Antibody designs against a Fis family transcriptional regulator

An arginine projects from a helix at the chosen site on this bacterial Fis family transcriptional regulator, alongside a stretch rich in threonine and lysine. The binder is an antibody Fv. Every structure and binding outcome here is a computed prediction, with no affinity measurement behind it.

Target sequence: MKSSNPQIGSAFDDYLEAEDLLTEANEIAIKRVIAWQLQQEITSKQMTKTSVAKAMGTSRAAVDRLLDPTNTSVTLNTLGKAASVLGKRIKIELVEG

Starting design: VH: QVQLQQSGPELVRPGASVKMSCKASGYTIADDETHWVKQRPGQALEWIGMIDGSDDKITLNQKFRGKATLNVDKSSNTAYMQLSSLTSEDSAVYYCARFDVDSDYWGQGTTLTVSS VL: DIQMTQSPASLSASVGETVTITCRASENIKSSLTWYQQKQGKSPQLLVYNAKNLAEGVPSRFSGSGSGTQFSLKINSLQPEDFGGYFCQHYLQTPYTFGGGTKLEVK

Backbone model:
């Protein structure tokens, strides 16, 4: 049992850190699914990463970031453009937590 | 500035193999695709294939399977293509290329002459 | 494989004229088409990507148009440096294929 004196703040901090890590893990899981789906479409259409970049009007580096399952900084605009180039649409829903 | 410097002309006999190089500068070959293209005199260009330096994935035109072998040496920032079992039909200029979205970069070409 | 049929194979024109070169794809390639210029003995130079977008440094007298299976490269008011070879390439899917080329010669 932790000391009740200054440790109340420490326990709260531990909780916040765990929630931050959980939030990051969820974002990575979502990105993994999207990146995998995009890669499957690229492969099934016999495209290369460079041909996707050309069709999107963007750099190869941007496509690499888009397909990186750990990079969660992708914008909705970029995802939408990639989906459009691949003949797909993106559907996003808020669900109960 | 992005440049692709190809190895010099080759004169070889039928049945031999040849290995051509394509040295990249101004970018990292390990982060990109290197494409190879054949052009015989007076004929259309033919896409041979490409290698993606990031994962070493090779995609070849079916016409060149068994003929062309692609490789990348990341430490020297150089792509290679080997052509085997050479015949006179392999006499051509061979280009390496990097395709970017709004800019393409081509090597100067390597002339291969296969002669008995 | 997607085949690219380019026409005409040869074209004679005078400086100041406007010319049009066409490419037809055997399948719908959307806008995944590139136009190149190639001078004799030189490597290809990018003119147009994504069917309609001029590459940097390309004069505005060049324009690309089309989508799907029919594409055109138009050169307004030909300049002496515009004579040479032209060809299209699709990049929708592998293998990439090229048009047969057009030789643009001075009349």
């Amino acid at each position: 049992m932790k000391s009740s004196n200054p440790q109340i703040g420490s326990a709260f901090d531990d909780y916040l850190e765990a929630e931050d890590l959980l939030t990051e893990a969820n974002e990575i899981a979502i990105k993994r699914v999207i990146a995998w789906q995009l890669q499957q479409e690229i492969t099934s259409k016999q495209m290369t990463k460079t041909s996707v970049a050309k069709a999107m009007g963007t750099s190869r580096a941007a496509v690499d970031r888009l397909l990186d399952p750990t990079n969660t900084s992708v914008t909705l605009n970029t995802l939408g453009k990639a989906a459009s180039v691949l003949g797909k649409r993106i559907k996003i829903e808020l669900v109960e937590g | 500035q992005v440049q692709l410097q190809q190895s010099g002309p080759e004169l070889v006999r039928p049945g031999a193999s040849v290995k051509m190089s394509c040295k990249a500068s101004g970018y990292t070959i390990a982060d990109d695709e290197t494409h190879w293209v054949k052009q015989r005199p007076g004929q259309a260009l033919e896409w041979i294939g490409m290698i993606d330096g990031s994962d070493d994935k090779i995609t070849l035109n079916q016409k060149f399977r068994g003929k062309a072998t692609l490789n990348v040496d990341k430490s020297s920032n150089t792509a290679y293509m080997q052509l085997s079992s050479l015949t006179s039909e392999d006499s051509a200029v061979y280009y390496c290329a990097r395709f970017d979205v709004d800019s393409d970069y081509w090597g100067q070409g390597t002339t291969l002459t296969v002669s008995s | 494989d997607i085949q690219m049929t380019q026409s005409p194979a040869s074209l004679s024109a005078s400086v100041g004229e406007t010319v049009t070169i066409t490419c037809r794809a055997s399948e719908n390639i959307k806008s995944s088409l590139t136009w190149y210029q190639q001078k004799q003995g030189k490597s290809p130079q990018l003119l147009v990507y994504n069917a309609k977008n001029l590459a940097e440094g390309v004069p505005s007298r060049f324009s690309g148009s089309g989508s799907g299976t029919q594409f055109s490269l138009k050169i307004n008011s030909l300049q002496p440096e515009d004579f040479g070879g032209y060809f299209c390439q699709h990049y929708l899917q592998t293998p990439y294929t090229f048009g047969g080329g057009t030789k643009l010669e001075v009349k």

Numbering is sequential along each chain and follows no antibody scheme. In the starting model, heavy-chain E33, D52 and S54 gather around target R60, and E33 also reaches target T48, K49 and T50. The third heavy-chain loop meets target K54, while the third light-chain loop runs past target Q46, T48 and S51. Each design is made from the running best, initially this one.

Heavy-chain E33→L + F99→R is predicted to impair binding severely. E33 forms a salt bridge with target R60 and hydrogen-bonds along target T48 to T50, neither of which a leucine side chain can do. F99 only grazes target T50 and K54, and arginine there may bring positive charge near the lysine. The complex cannot be modelled reliably, so both explanations are inferences.

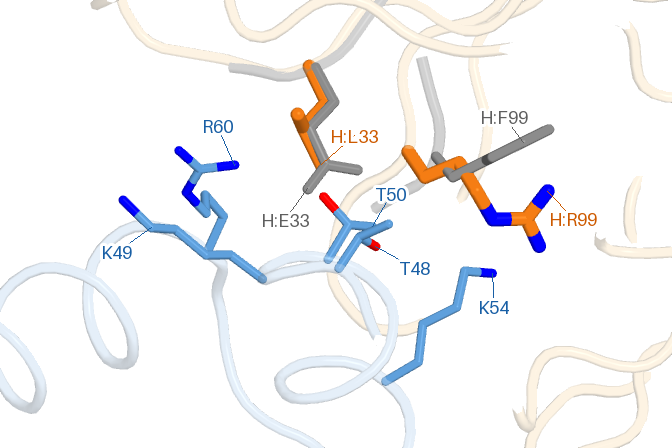
Heavy-chain E33→L + F99→R laid onto the earlier pose, with old side chains gray, new ones orange and target T48, K49, T50, K54 and R60 blue. Each close-up shows one of several predicted models, with close polar atoms joined by dashes; a bond that most other predictions lack is treated as absent in the text.

Heavy-chain D32→Y is predicted to be damaging. The aspartate lies at the fringe of target T50 and R60, and the tyrosine variant has no dependable placement. Added bulk or lost negative charge could matter, but such faint contacts do not settle it.

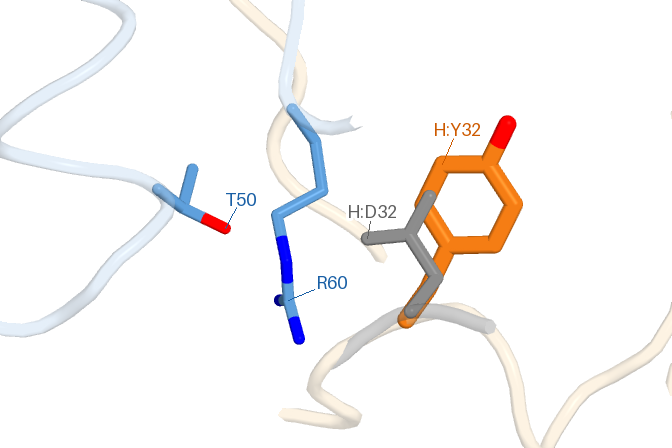
Heavy-chain D32→Y beside target T50 and R60.

Light-chain S32→M + T94→V is predicted to improve binding, and the design becomes the running best. Where serine has no stable contact, methionine reaches target M47 and A55. Valine keeps the backbone hydrogen bond to target Q46 and also rests against that residue. Target K54 gains hydrogen bonds with heavy-chain V101 and light-chain N50, and trades packing against V101 for light-chain Y49. Extra nonpolar contact plausibly helps, though neither change can take the credit alone.

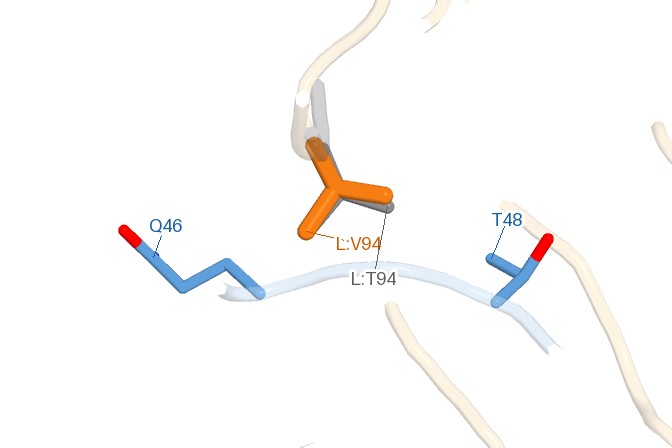
Light-chain T94→V beside target Q46 and T48.

Heavy-chain D52→A + D100→E is predicted to be very damaging. Alanine cannot keep the salt bridge from D52 to target R60. D100 bonds to target K54 through its own backbone, which glutamate could in principle still do. The lost charge is the readier explanation, but there is no trustworthy bound structure to check.

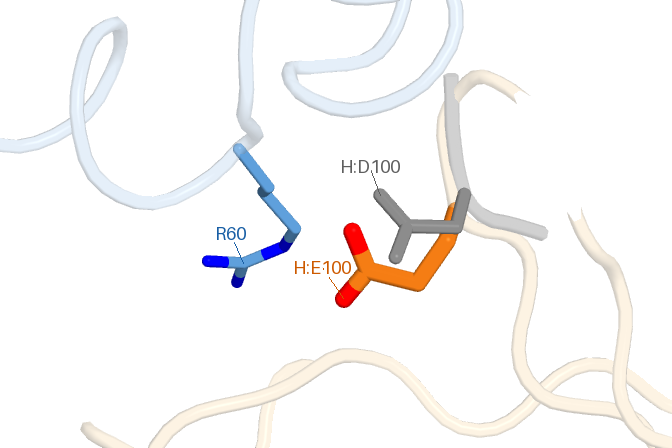
Heavy-chain D100→E, shown with target R60.

Light-chain N50→L + L92→Y is predicted to impair binding. Leucine at 50 touches target A55 but gives up the asparagine's hydrogen bond to the backbone of target K54, which also loses its contacts with heavy-chain V101 and light-chain Y49. Position 92 stays marginal to target K45 and M47, so the larger ring seems to add little.

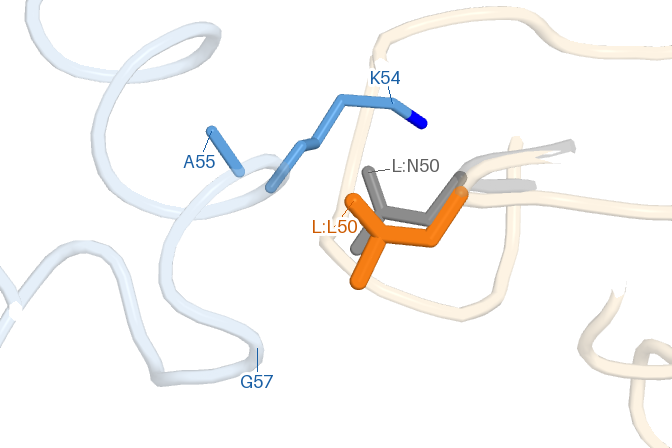
Light-chain N50→L near target K54, A55 and G57.

Light-chain M32→S + Q93→L is predicted to be damaging. Leucine lies against target Q46 much as glutamine does, while the return to serine gives up target M47 and A55. The hydrogen bond from heavy-chain E33 to target T48 also goes, as do some contacts at target K54. This suggests a useful role for methionine without isolating it.

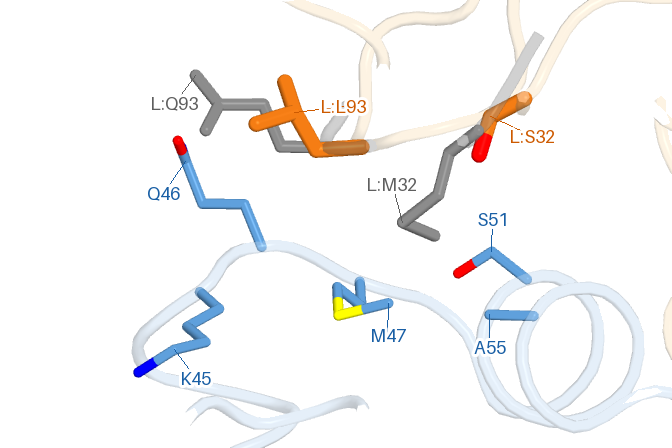
Light-chain M32→S + Q93→L with target Q46, M47 and A55.

Heavy-chain D52→Q + light-chain Y96→S is predicted to impair binding greatly. Glutamine removes the charge that pairs with target R60, and serine is probably too short to reach target T48, to which the tyrosine hydrogen-bonds. The Fv finds no convincing position, and the two effects cannot be separated.

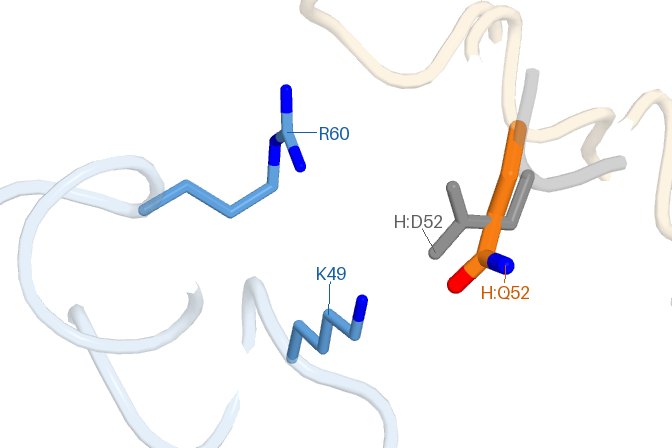
Heavy-chain D52→Q near target K49 and R60.

Heavy-chain S54→G + D104→N is predicted to be damaging. Glycine lacks the hydroxyl that bonds to target R60, and asparagine reduces the salt bridge with target K54 to a hydrogen bond. Light-chain Y49 also leaves that lysine. Polar contacts thin out at both basic residues, and a new contact between light-chain M32 and target S51 apparently does not compensate.

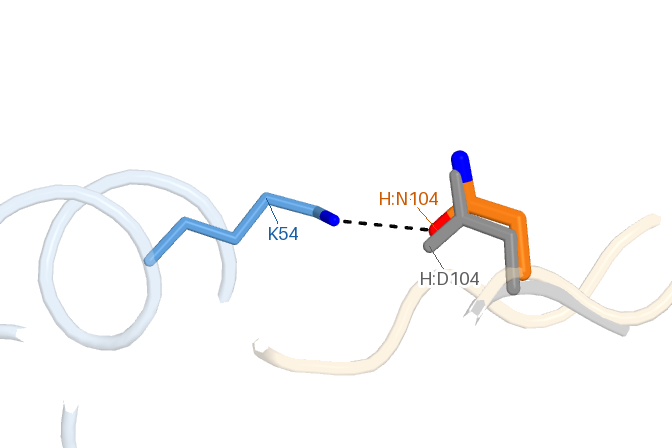
Heavy-chain D104→N beside target K54.

Heavy-chain F99→Y + light-chain Y49→F is predicted to be tolerated, with no clear gain, so the running best stands. Position 99 still only brushes target T50 and K54, and the framework ring at 49 still leans on K54, suggesting that neither hydroxyl matters much. Light-chain Y96 adds contacts with target T48 and S51 without evident benefit.

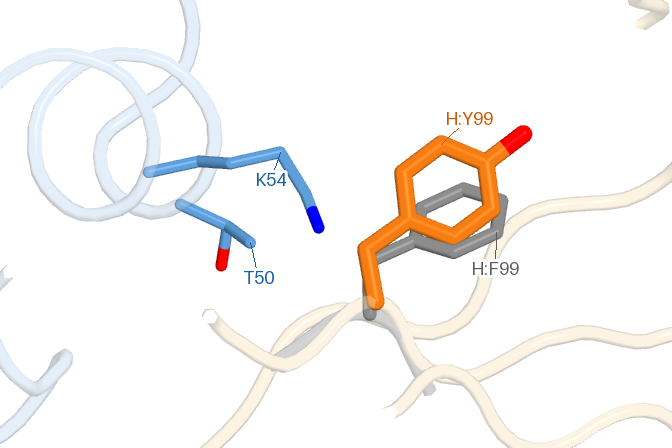
Heavy-chain F99→Y near target T50 and K54.

Light-chain K30→V + Y91→L is predicted to impair binding. Valine loses the lysine's slight touch on target V85 and G87. Leucine keeps the tyrosine's contact with target K54 but not with S51, and light-chain Y49 slips off K54. Light-chain M32 and Y96 pick up S51, so the cost may lie in poorer cover of the target lysine, although position 30 could contribute.

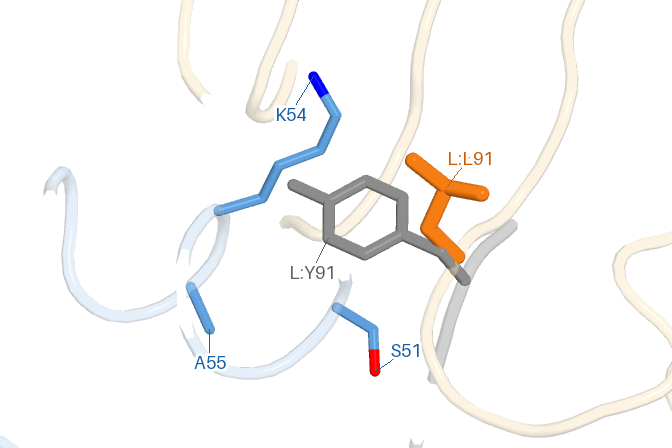
Light-chain Y91→L with target S51, K54 and A55.

Heavy-chain D32→E + light-chain Y91→W is predicted to be advantageous, and both changes enter the running best. Glutamate keeps a negative charge at the edge of target R60. Tryptophan covers target T50 and K54, where tyrosine covers S51 and K54. Heavy-chain V101 trades its hydrogen bond to K54 for packing, while that lysine loses light-chain Y49 and its salt bridge with heavy-chain D104. A broad ring may suit the lysine's long hydrocarbon stem, but the credit belongs to the pair.

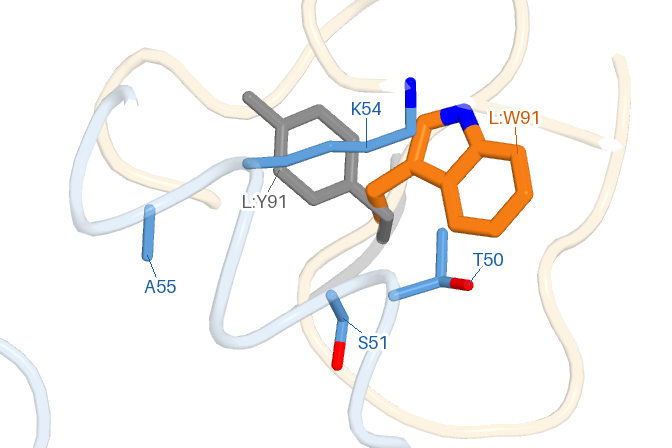
Light-chain Y91→W with target T50, S51, K54 and A55.

Heavy-chain E33→Q, made alone, is predicted to be highly damaging. Glutamine still hydrogen-bonds to target T50, but the bonds to T48 and the K49 backbone disappear, and the salt bridge with R60 becomes simple packing. Heavy-chain D52 and S54 also release R60, which pairs with heavy-chain E32 instead. The two side chains are nearly the same size, so the carboxylate itself appears to organize this region.

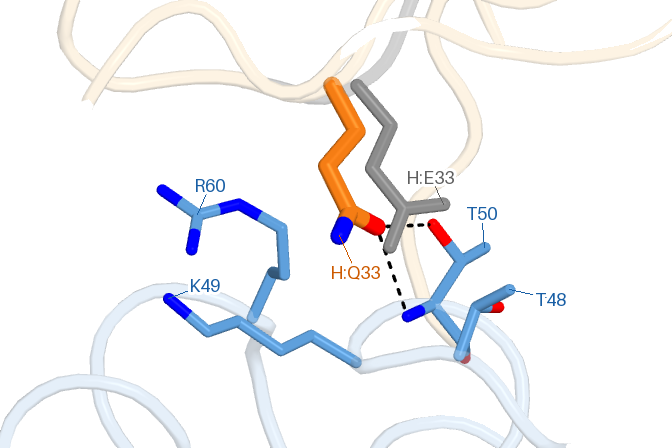
Heavy-chain E33→Q among target T48, K49, T50 and R60.

Heavy-chain E33→Y + H35→L is predicted to impair binding sharply. A bulky neutral ring replaces the carboxylate that engages target T48 to T50 and R60, and leucine replaces a histidine that just skims T50. No reliable complex emerges, and losing the glutamate may be explanation enough.

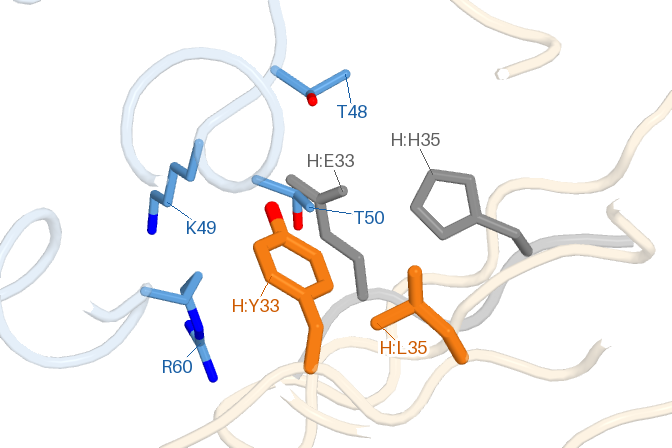
Heavy-chain E33→Y + H35→L with target T48, K49, T50 and R60.

Light-chain Y96→F is predicted to improve binding and is carried into the running best. The ring still sits against target T48 and S51, but its hydrogen bonds to both are gone. Light-chain K30 and N50 also lose their bonds to the target backbone. The contacts do not explain the gain. Possibly the hydroxyl's bonds fail to repay the cost of removing it from water.

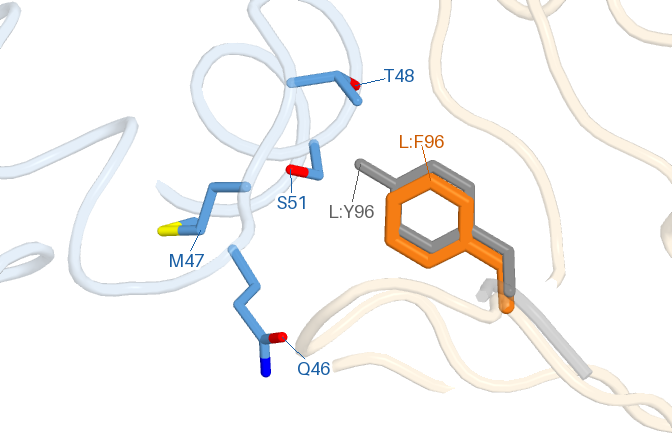
Light-chain Y96→F near target Q46, M47, T48 and S51.

Heavy-chain E33→Q + F99→T is predicted to be severely damaging. In the running best, E33 no longer forms a salt bridge with target R60 but still bonds along T48 to T50, so those bonds may matter in their own right. Threonine also removes a ring bordering target T50 and K54. The variant's placement is too uncertain to show new contacts.

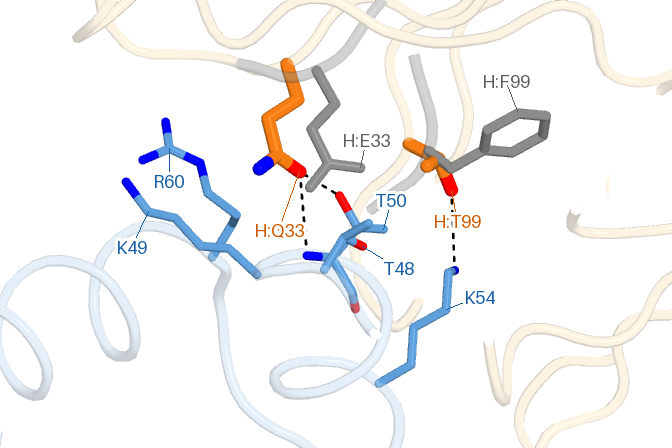
Heavy-chain E33→Q + F99→T with target T48, K49, T50, K54 and R60.

Heavy-chain D31→Y + E33→K is predicted to impair binding greatly. D31 is peripheral to target R60 and D64. Lysine at 33 cannot accept the glutamate's hydrogen bonds and would put positive charge near target K49 and R60. Repulsion is plausible, though no dependable structure confirms it.

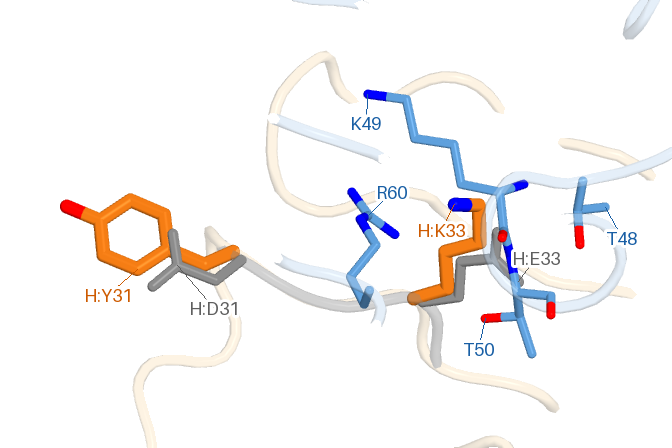
Heavy-chain D31→Y + E33→K laid onto the earlier pose, with target T48, K49, T50 and R60.

Heavy-chain E33→Q + light-chain W91→S is predicted to be very damaging. Glutamine retains only hydrogen bonding to the side chain of target T50, and serine scarcely reaches the target K54 that tryptophan covers. Heavy-chain S54 and D100 lose their bonds to target R60 and K54, respectively. Contacts regained by light-chain K30, M32 and N50 seem unable to offset these central losses.

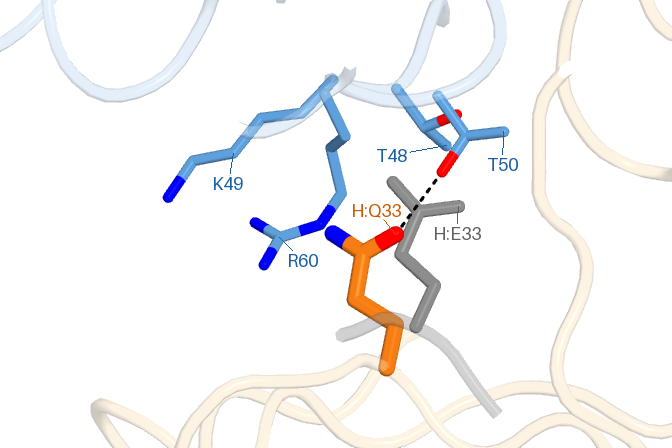
Heavy-chain E33→Q beside target T48, K49, T50 and R60.

The best design overall carries heavy-chain D32→E with light-chain S32→M + Y91→W + T94→V + Y96→F. It is predicted to bind far better than the start, and its interface is modelled with confidence.

Final design: VH: QVQLQQSGPELVRPGASVKMSCKASGYTIADEETHWVKQRPGQALEWIGMIDGSDDKITLNQKFRGKATLNVDKSSNTAYMQLSSLTSEDSAVYYCARFDVDSDYWGQGTTLTVSS VL: DIQMTQSPASLSASVGETVTITCRASENIKSMLTWYQQKQGKSPQLLVYNAKNLAEGVPSRFSGSGSGTQFSLKINSLQPEDFGGYFCQHWLQVPFTFGGGTKLEVK

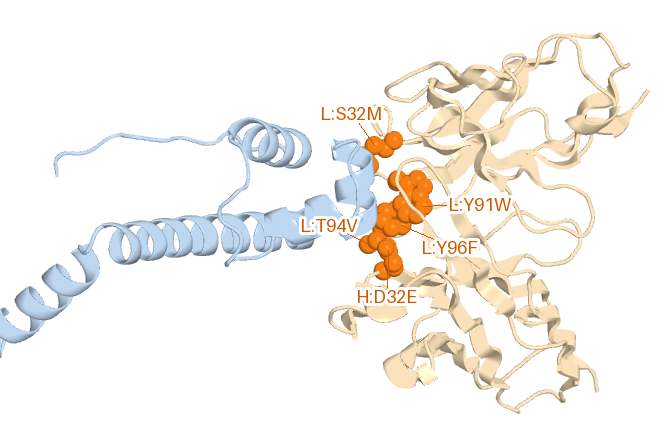
The whole final complex, with the target pale blue, the binder pale orange and side chains that differ from the start as orange spheres.

Above all, the predictions favor glutamate at heavy-chain 33, hydrogen-bonded to the side chains and backbone along target T48 to T50. Every design that replaces it fares far worse, even with glutamine. Around target R60 they favor an acid at heavy-chain 32, aspartate at 52 and serine at 54, though the last two are tested only in paired changes. Heavy-chain D100 and V101 hold target K54 through a backbone bond and nonpolar contact.

On the light chain, the predictions lean toward nonpolar surface: a large aromatic at 91 against target K54, methionine at 32 by A55, valine at 94 by Q46, and phenylalanine at 96 against T48 and S51. Only the last is tested alone. They argue against removing or reversing negative charge near target R60, shrinking light-chain 32 or 91, and assuming that an extra hydrogen bond always helps.